Interviewer: The target is the bacterial cell division protein ZapA: MEIRYSNTETRMYYHKVVGKVFKILPISEDFPETVNHYIYDLIGELHGSLGMLSKKSDKVCLMSVINYLNHLIETDCSAGDLKSTVFECIRLVKILAGEDT

The starting minibinder is: MAKFRGLAYYIEEWIELFGVEDPEIIRRWREYKERLKKRPPSSPEEYQEFLREFDRLWDESTEAYFRRLEEEERRRRR

Computed backbone of the complex, before any changes:
Amino acid sequence: MEIRYSNTETRMYYHKVVGKVFKILPISEDFPETVNHYIYDLIGELHGSLGMLSKKSDKVCLMSVINYLNHLIETDCSAGDLKSTVFECIRLVKILAGEDT
Amino acid sequence: MAKFRGLAYYIEEWIELFGVEDPEIIRRWREYKERLKKRPPSSPEEYQEFLREFDRLWDESTEAYFRRLEEEERRRRR
């Protein structure tokens, strides 16, 4: 069942999520022992937000972000791979925030 | 002895990434960047203060962005 949310509420939510995704980078640098927990909590939040999206393409976009974040937890990525993955997630979340349409 | 340099390492790329067009918002992010680079946080408490300021600035950036988007949508008219 799809829950009704205003388009603006959904866009603002994902716009704020962009900042949460970015923070993976400084946290990984300064508090590496906690970064997987931070990412895990973010994944759970994003899963919970799936119902805010009505379009199939948006749901696929969010699932791509979640899959990228799961990869970061499951794999001991290089610093370069971590950075490029985080920035790709940011690009995708900005689409959900309505920035590239 | 430890210094937390992660925000300082990434902040310039962050600012360039969101392409802020509001001059007031740009100025505040650049001031934030300069404070980070001049005196990086040296304790978890100082780090948390920088993160809270990051969140505050991003919330304000988000609000400015959506105000501009609504103005643009009104001008376009269906």
């Amino acid at each position: 069942m799809e829950i009704r949310y205003s388009n603006t509420e959904t866009r603002m939510y994902y716009h704020k999520v962009v900042g949460k995704v970015f923070k993976i980078l400084p946290i990984s640098e300064d508090f590496p022992e906690t970064v997987n927990h931070y990412i895990y909590d973010l994944i759970g939040e994003l899963h919970g937000s799936l119902g805010m999206l009505s379009k199939k393409s948006d749901k696929v976009c969010l699932m791509s972000v979640i899959n990228y974040l799961n990869h970061l937890i499951e794999t001991d990525c290089s610093a370069g791979d971590l950075k490029s993955t985080v920035f790709e997630c940011i690009r995708l979340v900005k689409i959900l925030a309505g920035e590239d349409t | 002895m430890a210094k937390f340099r992660g925000l300082a390492y990434y902040i310039e790329e962050w600012i360039e990434l969101f392409g802020v067009e509001d001059p007031e918002i740009i100025r505040r992010w650049r001031e934030y960047k300069e404070r980070l680079k001049k005196r990086p946080p040296s304790s978890p408490e100082e780090y948390q203060e920088f993160l809270r300021e990051f969140d505050r600035l991003w919330d304000e950036s988000t609000e400015a962005y959506f105000r501009r988007l609504e103005e643009e949508e009104r001008r376009r008219r269906r």

None of these binders has been made or tested, so all structures and binding effects are predictions.

Would mutating the binder from L to F at position 7 disrupt binding?

Designer: Yes, binding is predicted to be severely disrupted. L7, in the binder's first helix, rests against target P26. Phenylalanine keeps that contact and also reaches target K23, so the contacts don't explain the loss. The ring may simply be too bulky here.

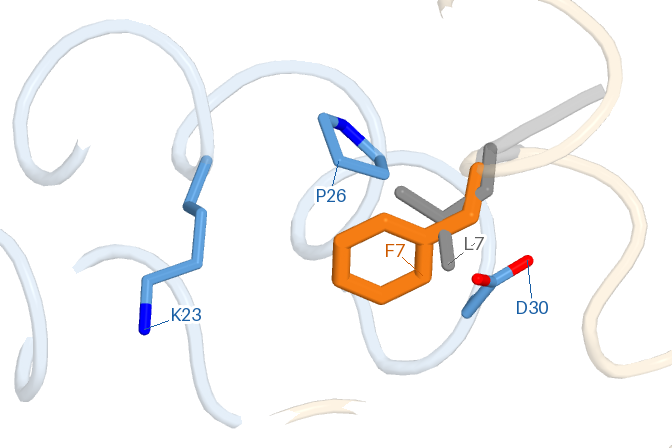
L to F at position 7, with the old side chain gray, the new one orange, and target K23, P26 and D30 blue. In every panel, a dashed line is a polar contact in that particular model; the description keeps to bonds found in a majority of the models.

Interviewer: With F to M at position 4, does the binder bind less or more avidly than the best design so far?

Designer: Less avidly, by prediction. Either side chain at this loop position lies against target D30 and F31. A rigid aromatic ring may suit target F31 better than a flexible chain does.

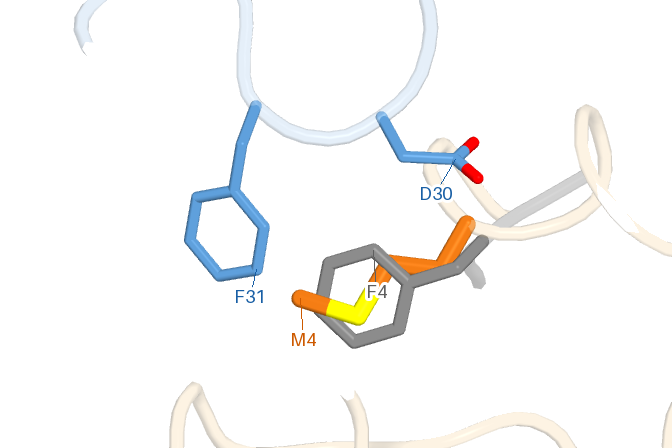
F to M at position 4, beside target D30 and F31.

Interviewer: Does the variant with L to S at position 51 hold on more tightly?

Designer: Seemingly not; its predicted grip stays similar. In the binder's third helix, serine trades leucine's packing against target K23 for hydrogen bonds to it. Meanwhile, binder Y47 loses its hydrogen bonds to target P26 and D30, so gains and losses may cancel. The mutation is not kept.

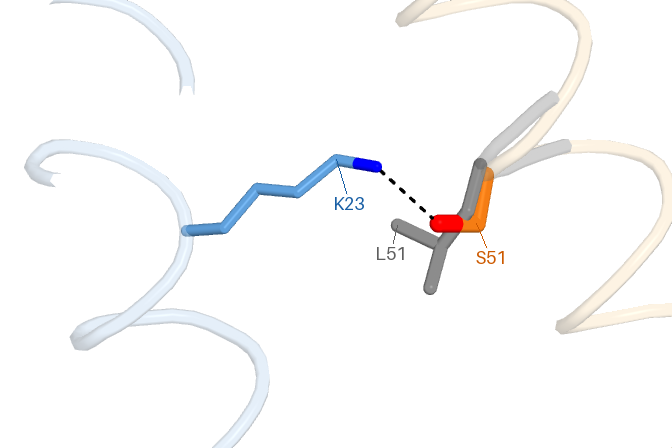
L to S at position 51, beside target K23.

Interviewer: Will E to D at position 13, F to K at position 54 and E to K at position 70 let the binder engage more strongly?

Designer: No, far less strongly in the prediction, which yields no reliable bound arrangement. Beforehand, binder E13 forms a salt bridge with target K83, binder F54 sits against target G19, F22 and K23, and binder E70 only grazes target T8. Putting a positive charge beside target K23 in place of a hydrophobic ring is a plausible cause, but this step cannot separate the mutations.

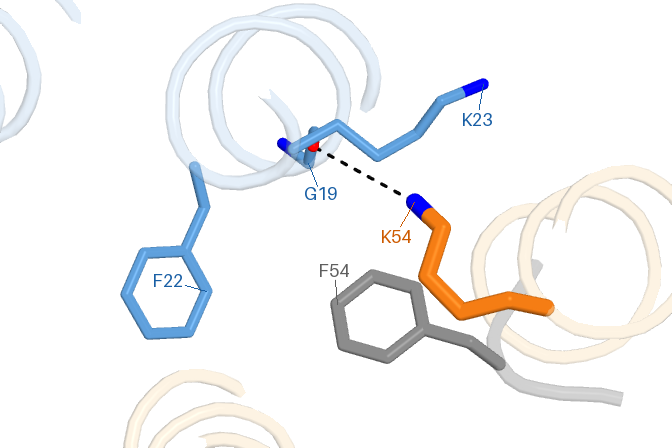
F to K at position 54, with target G19, F22 and K23.

Interviewer: In which direction does R to M at position 5 shift affinity?

Designer: Neither; predicted affinity is about unchanged. This first-helix residue hydrogen-bonds to target D30 through its backbone, which methionine can do just as arginine does. The starting design remains the best so far.

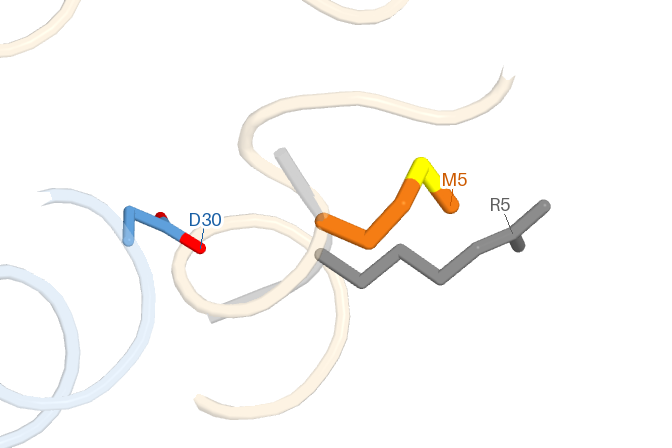
R to M at position 5, beside target D30.

Interviewer: Would G to N at position 6, W to L at position 58 and F to L at position 66 disrupt binding?

Designer: Yes, modelled binding weakens. Binder N6 adds packing against target E29 and D30 and a further hydrogen bond to the latter. In the third helix, however, binder L58 loses tryptophan's hold on target H15 while picking up G19, and binder L66 keeps target M12 but lets go of R11 and H15. Shrinking both aromatics may cost more than asparagine adds, though no mutation is isolated.

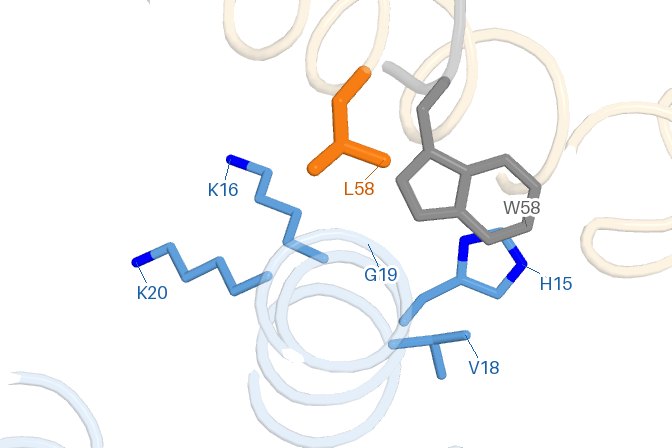
W to L at position 58, near target H15, K16 and G19.

Interviewer: Does Y to F at position 65 make the design bind less or more avidly?

Designer: About equally avidly, as computed. Both rings lie against target H15 and E99 from the third helix, suggesting that the hydroxyl contributes little. Tyrosine stays.

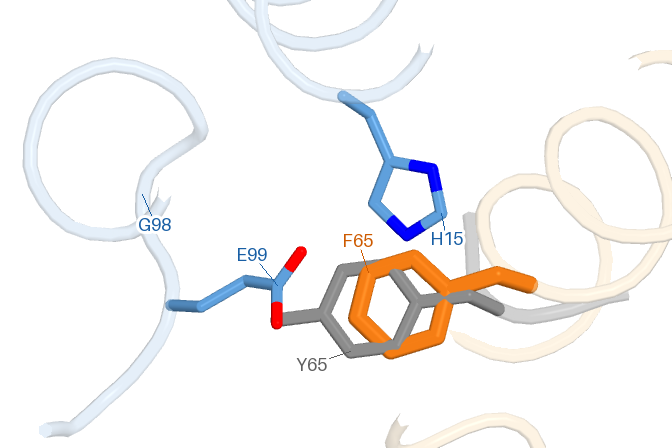
Y to F at position 65, near target H15 and E99.

Interviewer: Does the variant with Y to M at position 47 hold on more tightly?

Designer: Seemingly not; its predicted grip loosens sharply. Binder Y47, in the third helix, leans on target D30 and F31 and hydrogen-bonds to D30 and the backbone of P26. Methionine preserves the packing but lacks the hydroxyl for those bonds. Binder F4, R5 and E13 also lose their links to target F31, D30 and K83 respectively, so tyrosine may help seat the whole binder.

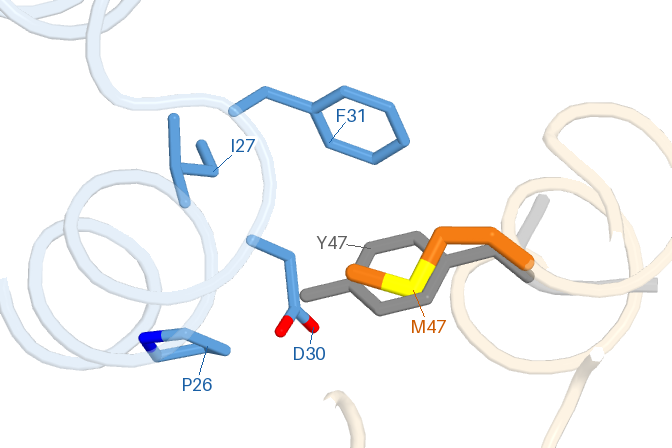
Y to M at position 47, among target P26, I27, D30 and F31.

Interviewer: Will G to E at position 6, E to S at position 13 and Y to T at position 47 let it engage more strongly?

Designer: No, much less strongly, with no trustworthy complex predicted. The step removes the charge that pairs with target K83 and the tyrosine that bonds to target P26 and D30. It also puts an acid where the binder's backbone meets target D30, inviting repulsion. Any of these could contribute.

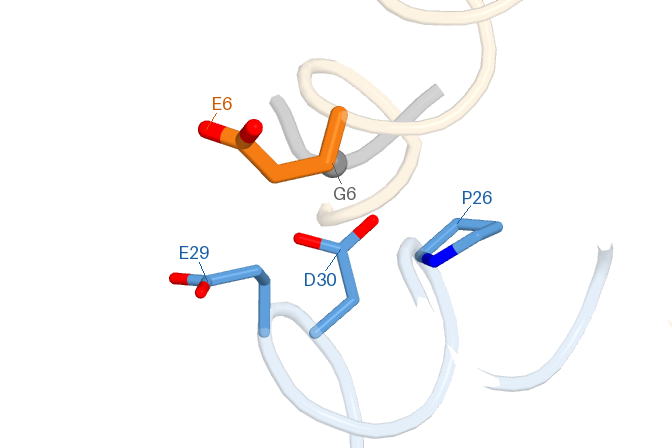
G to E at position 6, with target P26, E29 and D30.

Interviewer: Predict the direction in which W to M at position 58 shifts affinity.

Designer: Neither direction; affinity is expected to stay similar. Methionine gives up packing and a hydrogen bond at target H15, keeps K16 and reaches G19. Binder D59 gains a salt bridge with target K16, perhaps compensating. Tryptophan looks replaceable, but stays in the design.

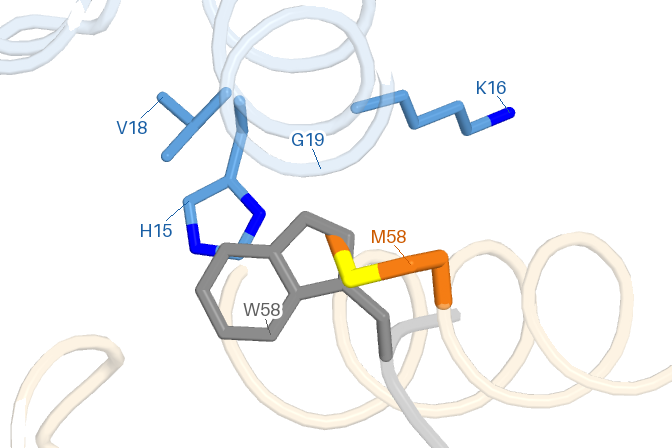
W to M at position 58, near target H15, K16 and G19.

Interviewer: Would R to K at position 5, F to Y at position 54 and E to H at position 73 disrupt binding?

Designer: Yes, predicted binding falls steeply. Binder K5 keeps the backbone bond to target D30, and position 73 makes no lasting contact either way. Binder Y54 hydrogen-bonds to the backbone of target G19 but stops packing against G19 and F22, and the salt bridge to target K83 disappears. The added hydroxyl may fit poorly, though it is not examined alone.

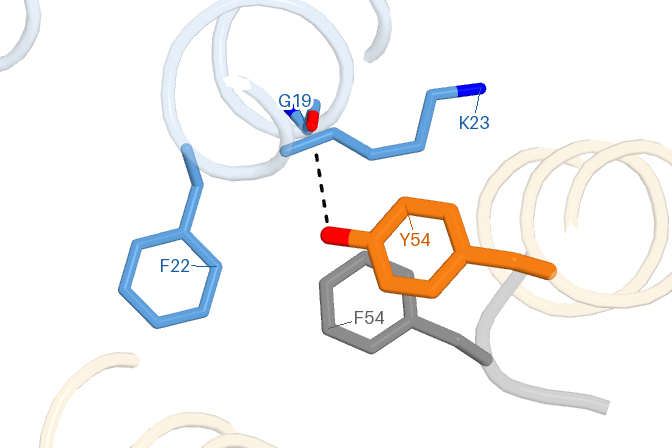
F to Y at position 54, near target G19, F22 and K23.

Interviewer: With L to E at position 17, W to Y at position 58 and F to Y at position 66, does it bind less or more avidly?

Designer: Far less avidly, by prediction. Binder Y58 retains tryptophan's contacts and adds others, while binder Y66 loses target R11 and H15. In the first helix, binder E17 still meets target F87, but offers a charge where leucine offers a hydrophobic surface. That mismatch and the lost packing are both plausible causes.

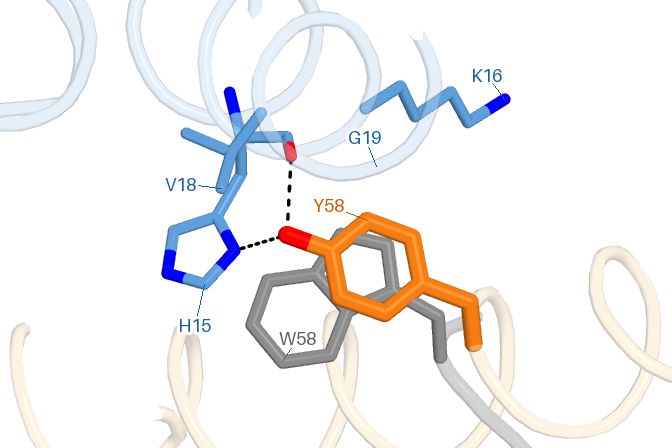
W to Y at position 58, near target H15, K16 and G19.

Interviewer: Does it hold on more tightly with R to G at position 5, Y to W at position 10 and R to K at position 28?

Designer: Seemingly not; the modelled grip stays similar. In the first helix, binder W10 keeps tyrosine's contacts with target F22, L25 and P26, extends to K83 and F87, and hydrogen-bonds to E29. Binder E13 loses its salt bridge, possibly offsetting this. Binder G5 keeps the backbone bond, and position 28 stays off the interface. The starting design still stands.

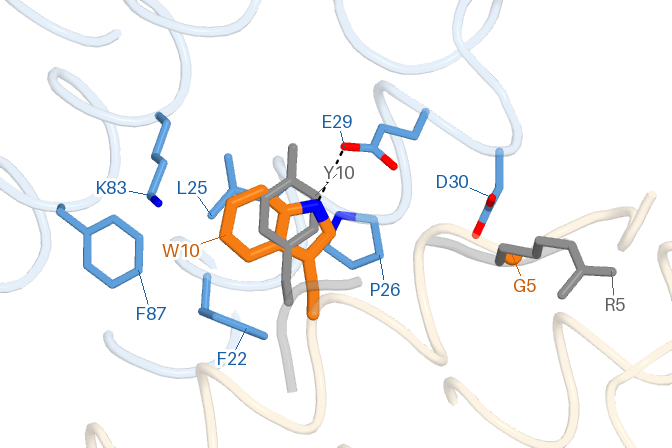
Y to W at position 10 and R to G at position 5, with target F22, L25, P26, E29, D30, K83 and F87.

Interviewer: Will G to A at position 6, W to F at position 14 and I to Q at position 25 let it engage more strongly?

Designer: Yes, more strongly in the prediction, making this the best design so far. Binder A6 keeps the backbone bond to target D30 and now touches E29, which binder Y10 also engages. Alanine may steady the first helix too. Further along that helix, binder F14 keeps target G19 and F22 but releases V18, which binder F18 picks up. Position 25, in the second helix, has no persistent contact. All three mutations carry forward, with the credit unresolved.

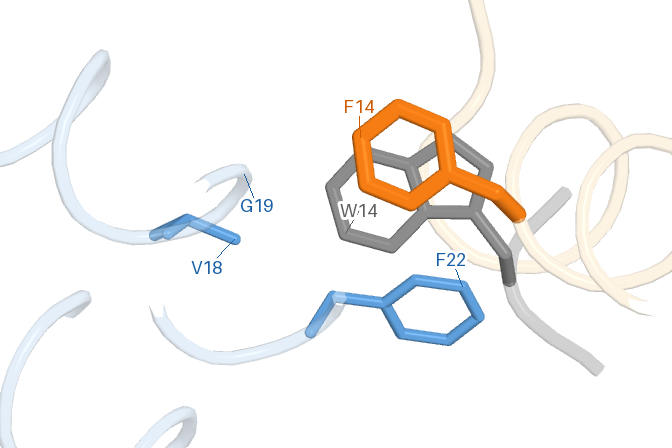
W to F at position 14, near target V18, G19 and F22.

Interviewer: Which way does Y to K at position 47 shift that design's affinity?

Designer: Downward; predicted affinity drops a long way. Lysine still lies against target D30 and F31 and forms a salt bridge with D30, but tyrosine's hydrogen bonds are gone, and binder F4, R5 and A6 each lose contact with part of the target. Charge pairing apparently cannot replace the ring and its hydroxyl, so tyrosine stays.

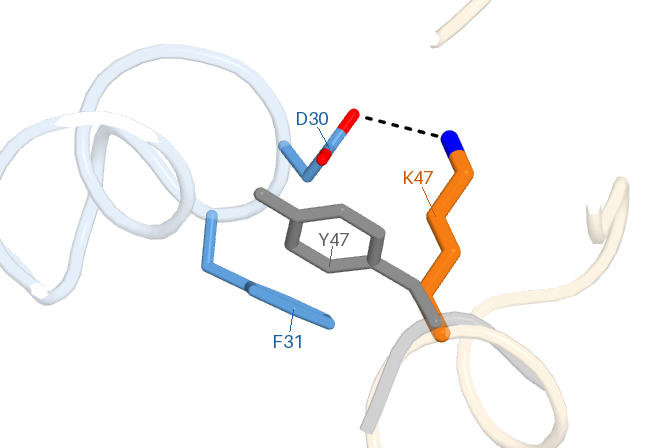
Y to K at position 47, beside target D30 and F31, with the old binder laid onto the new pose.

Interviewer: Would G to P at position 19 of the binder disrupt binding?

Designer: No, it is predicted to enhance binding, and it is kept. Neither residue at this loop position steadily touches the target, and neighbouring binder F18 loses contact with target F22, so the contacts don't account for the gain. Proline may stiffen the loop in a useful shape.

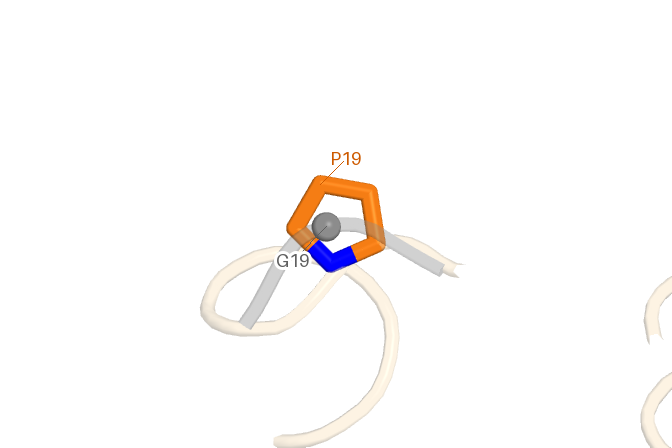
G to P at binder position 19, with no target residue close enough to be drawn.

Interviewer: Which design is best overall?

Designer: The one carrying A6, F14, P19 and Q25, which is predicted to bind far better than the start: MAKFRALAYYIEEFIELFPVEDPEQIRRWREYKERLKKRPPSSPEEYQEFLREFDRLWDESTEAYFRRLEEEERRRRR

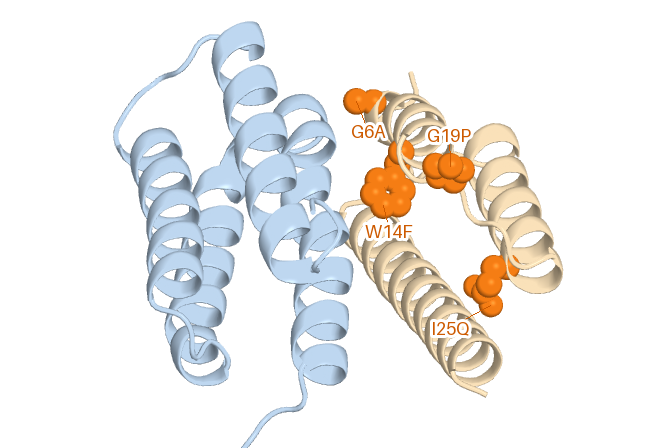
The final complex, with the target pale blue, the binder pale orange and side chains that differ from the start as orange spheres.

Interviewer: What does this target want from a binder?

Designer: Around target P26, D30 and F31, the predictions favor tyrosine at binder position 47 for both packing and hydrogen bonding, phenylalanine at 4, and leucine rather than a larger ring at 7. Positions 5 and 6 supply backbone hydrogen bonds, and the side chain at 5 can vary.

Along the rest of the interface, the favored binder has aromatics at 10, 14, 54 and 66, hydrophobic leucine at 17, and acids facing target K16, K23 and K83. Binder positions 51, 58 and 65 tolerate serine, methionine and phenylalanine respectively. Proline at 19 helps without steady contact, while A6, F14 and Q25 are supported only as a group.

The predictions argue most clearly against replacing binder Y47 or enlarging L7. Less certainly, because those mutations come in combinations, they discourage added polarity at 17 and 54 and an acid at 6, next to target E29 and D30.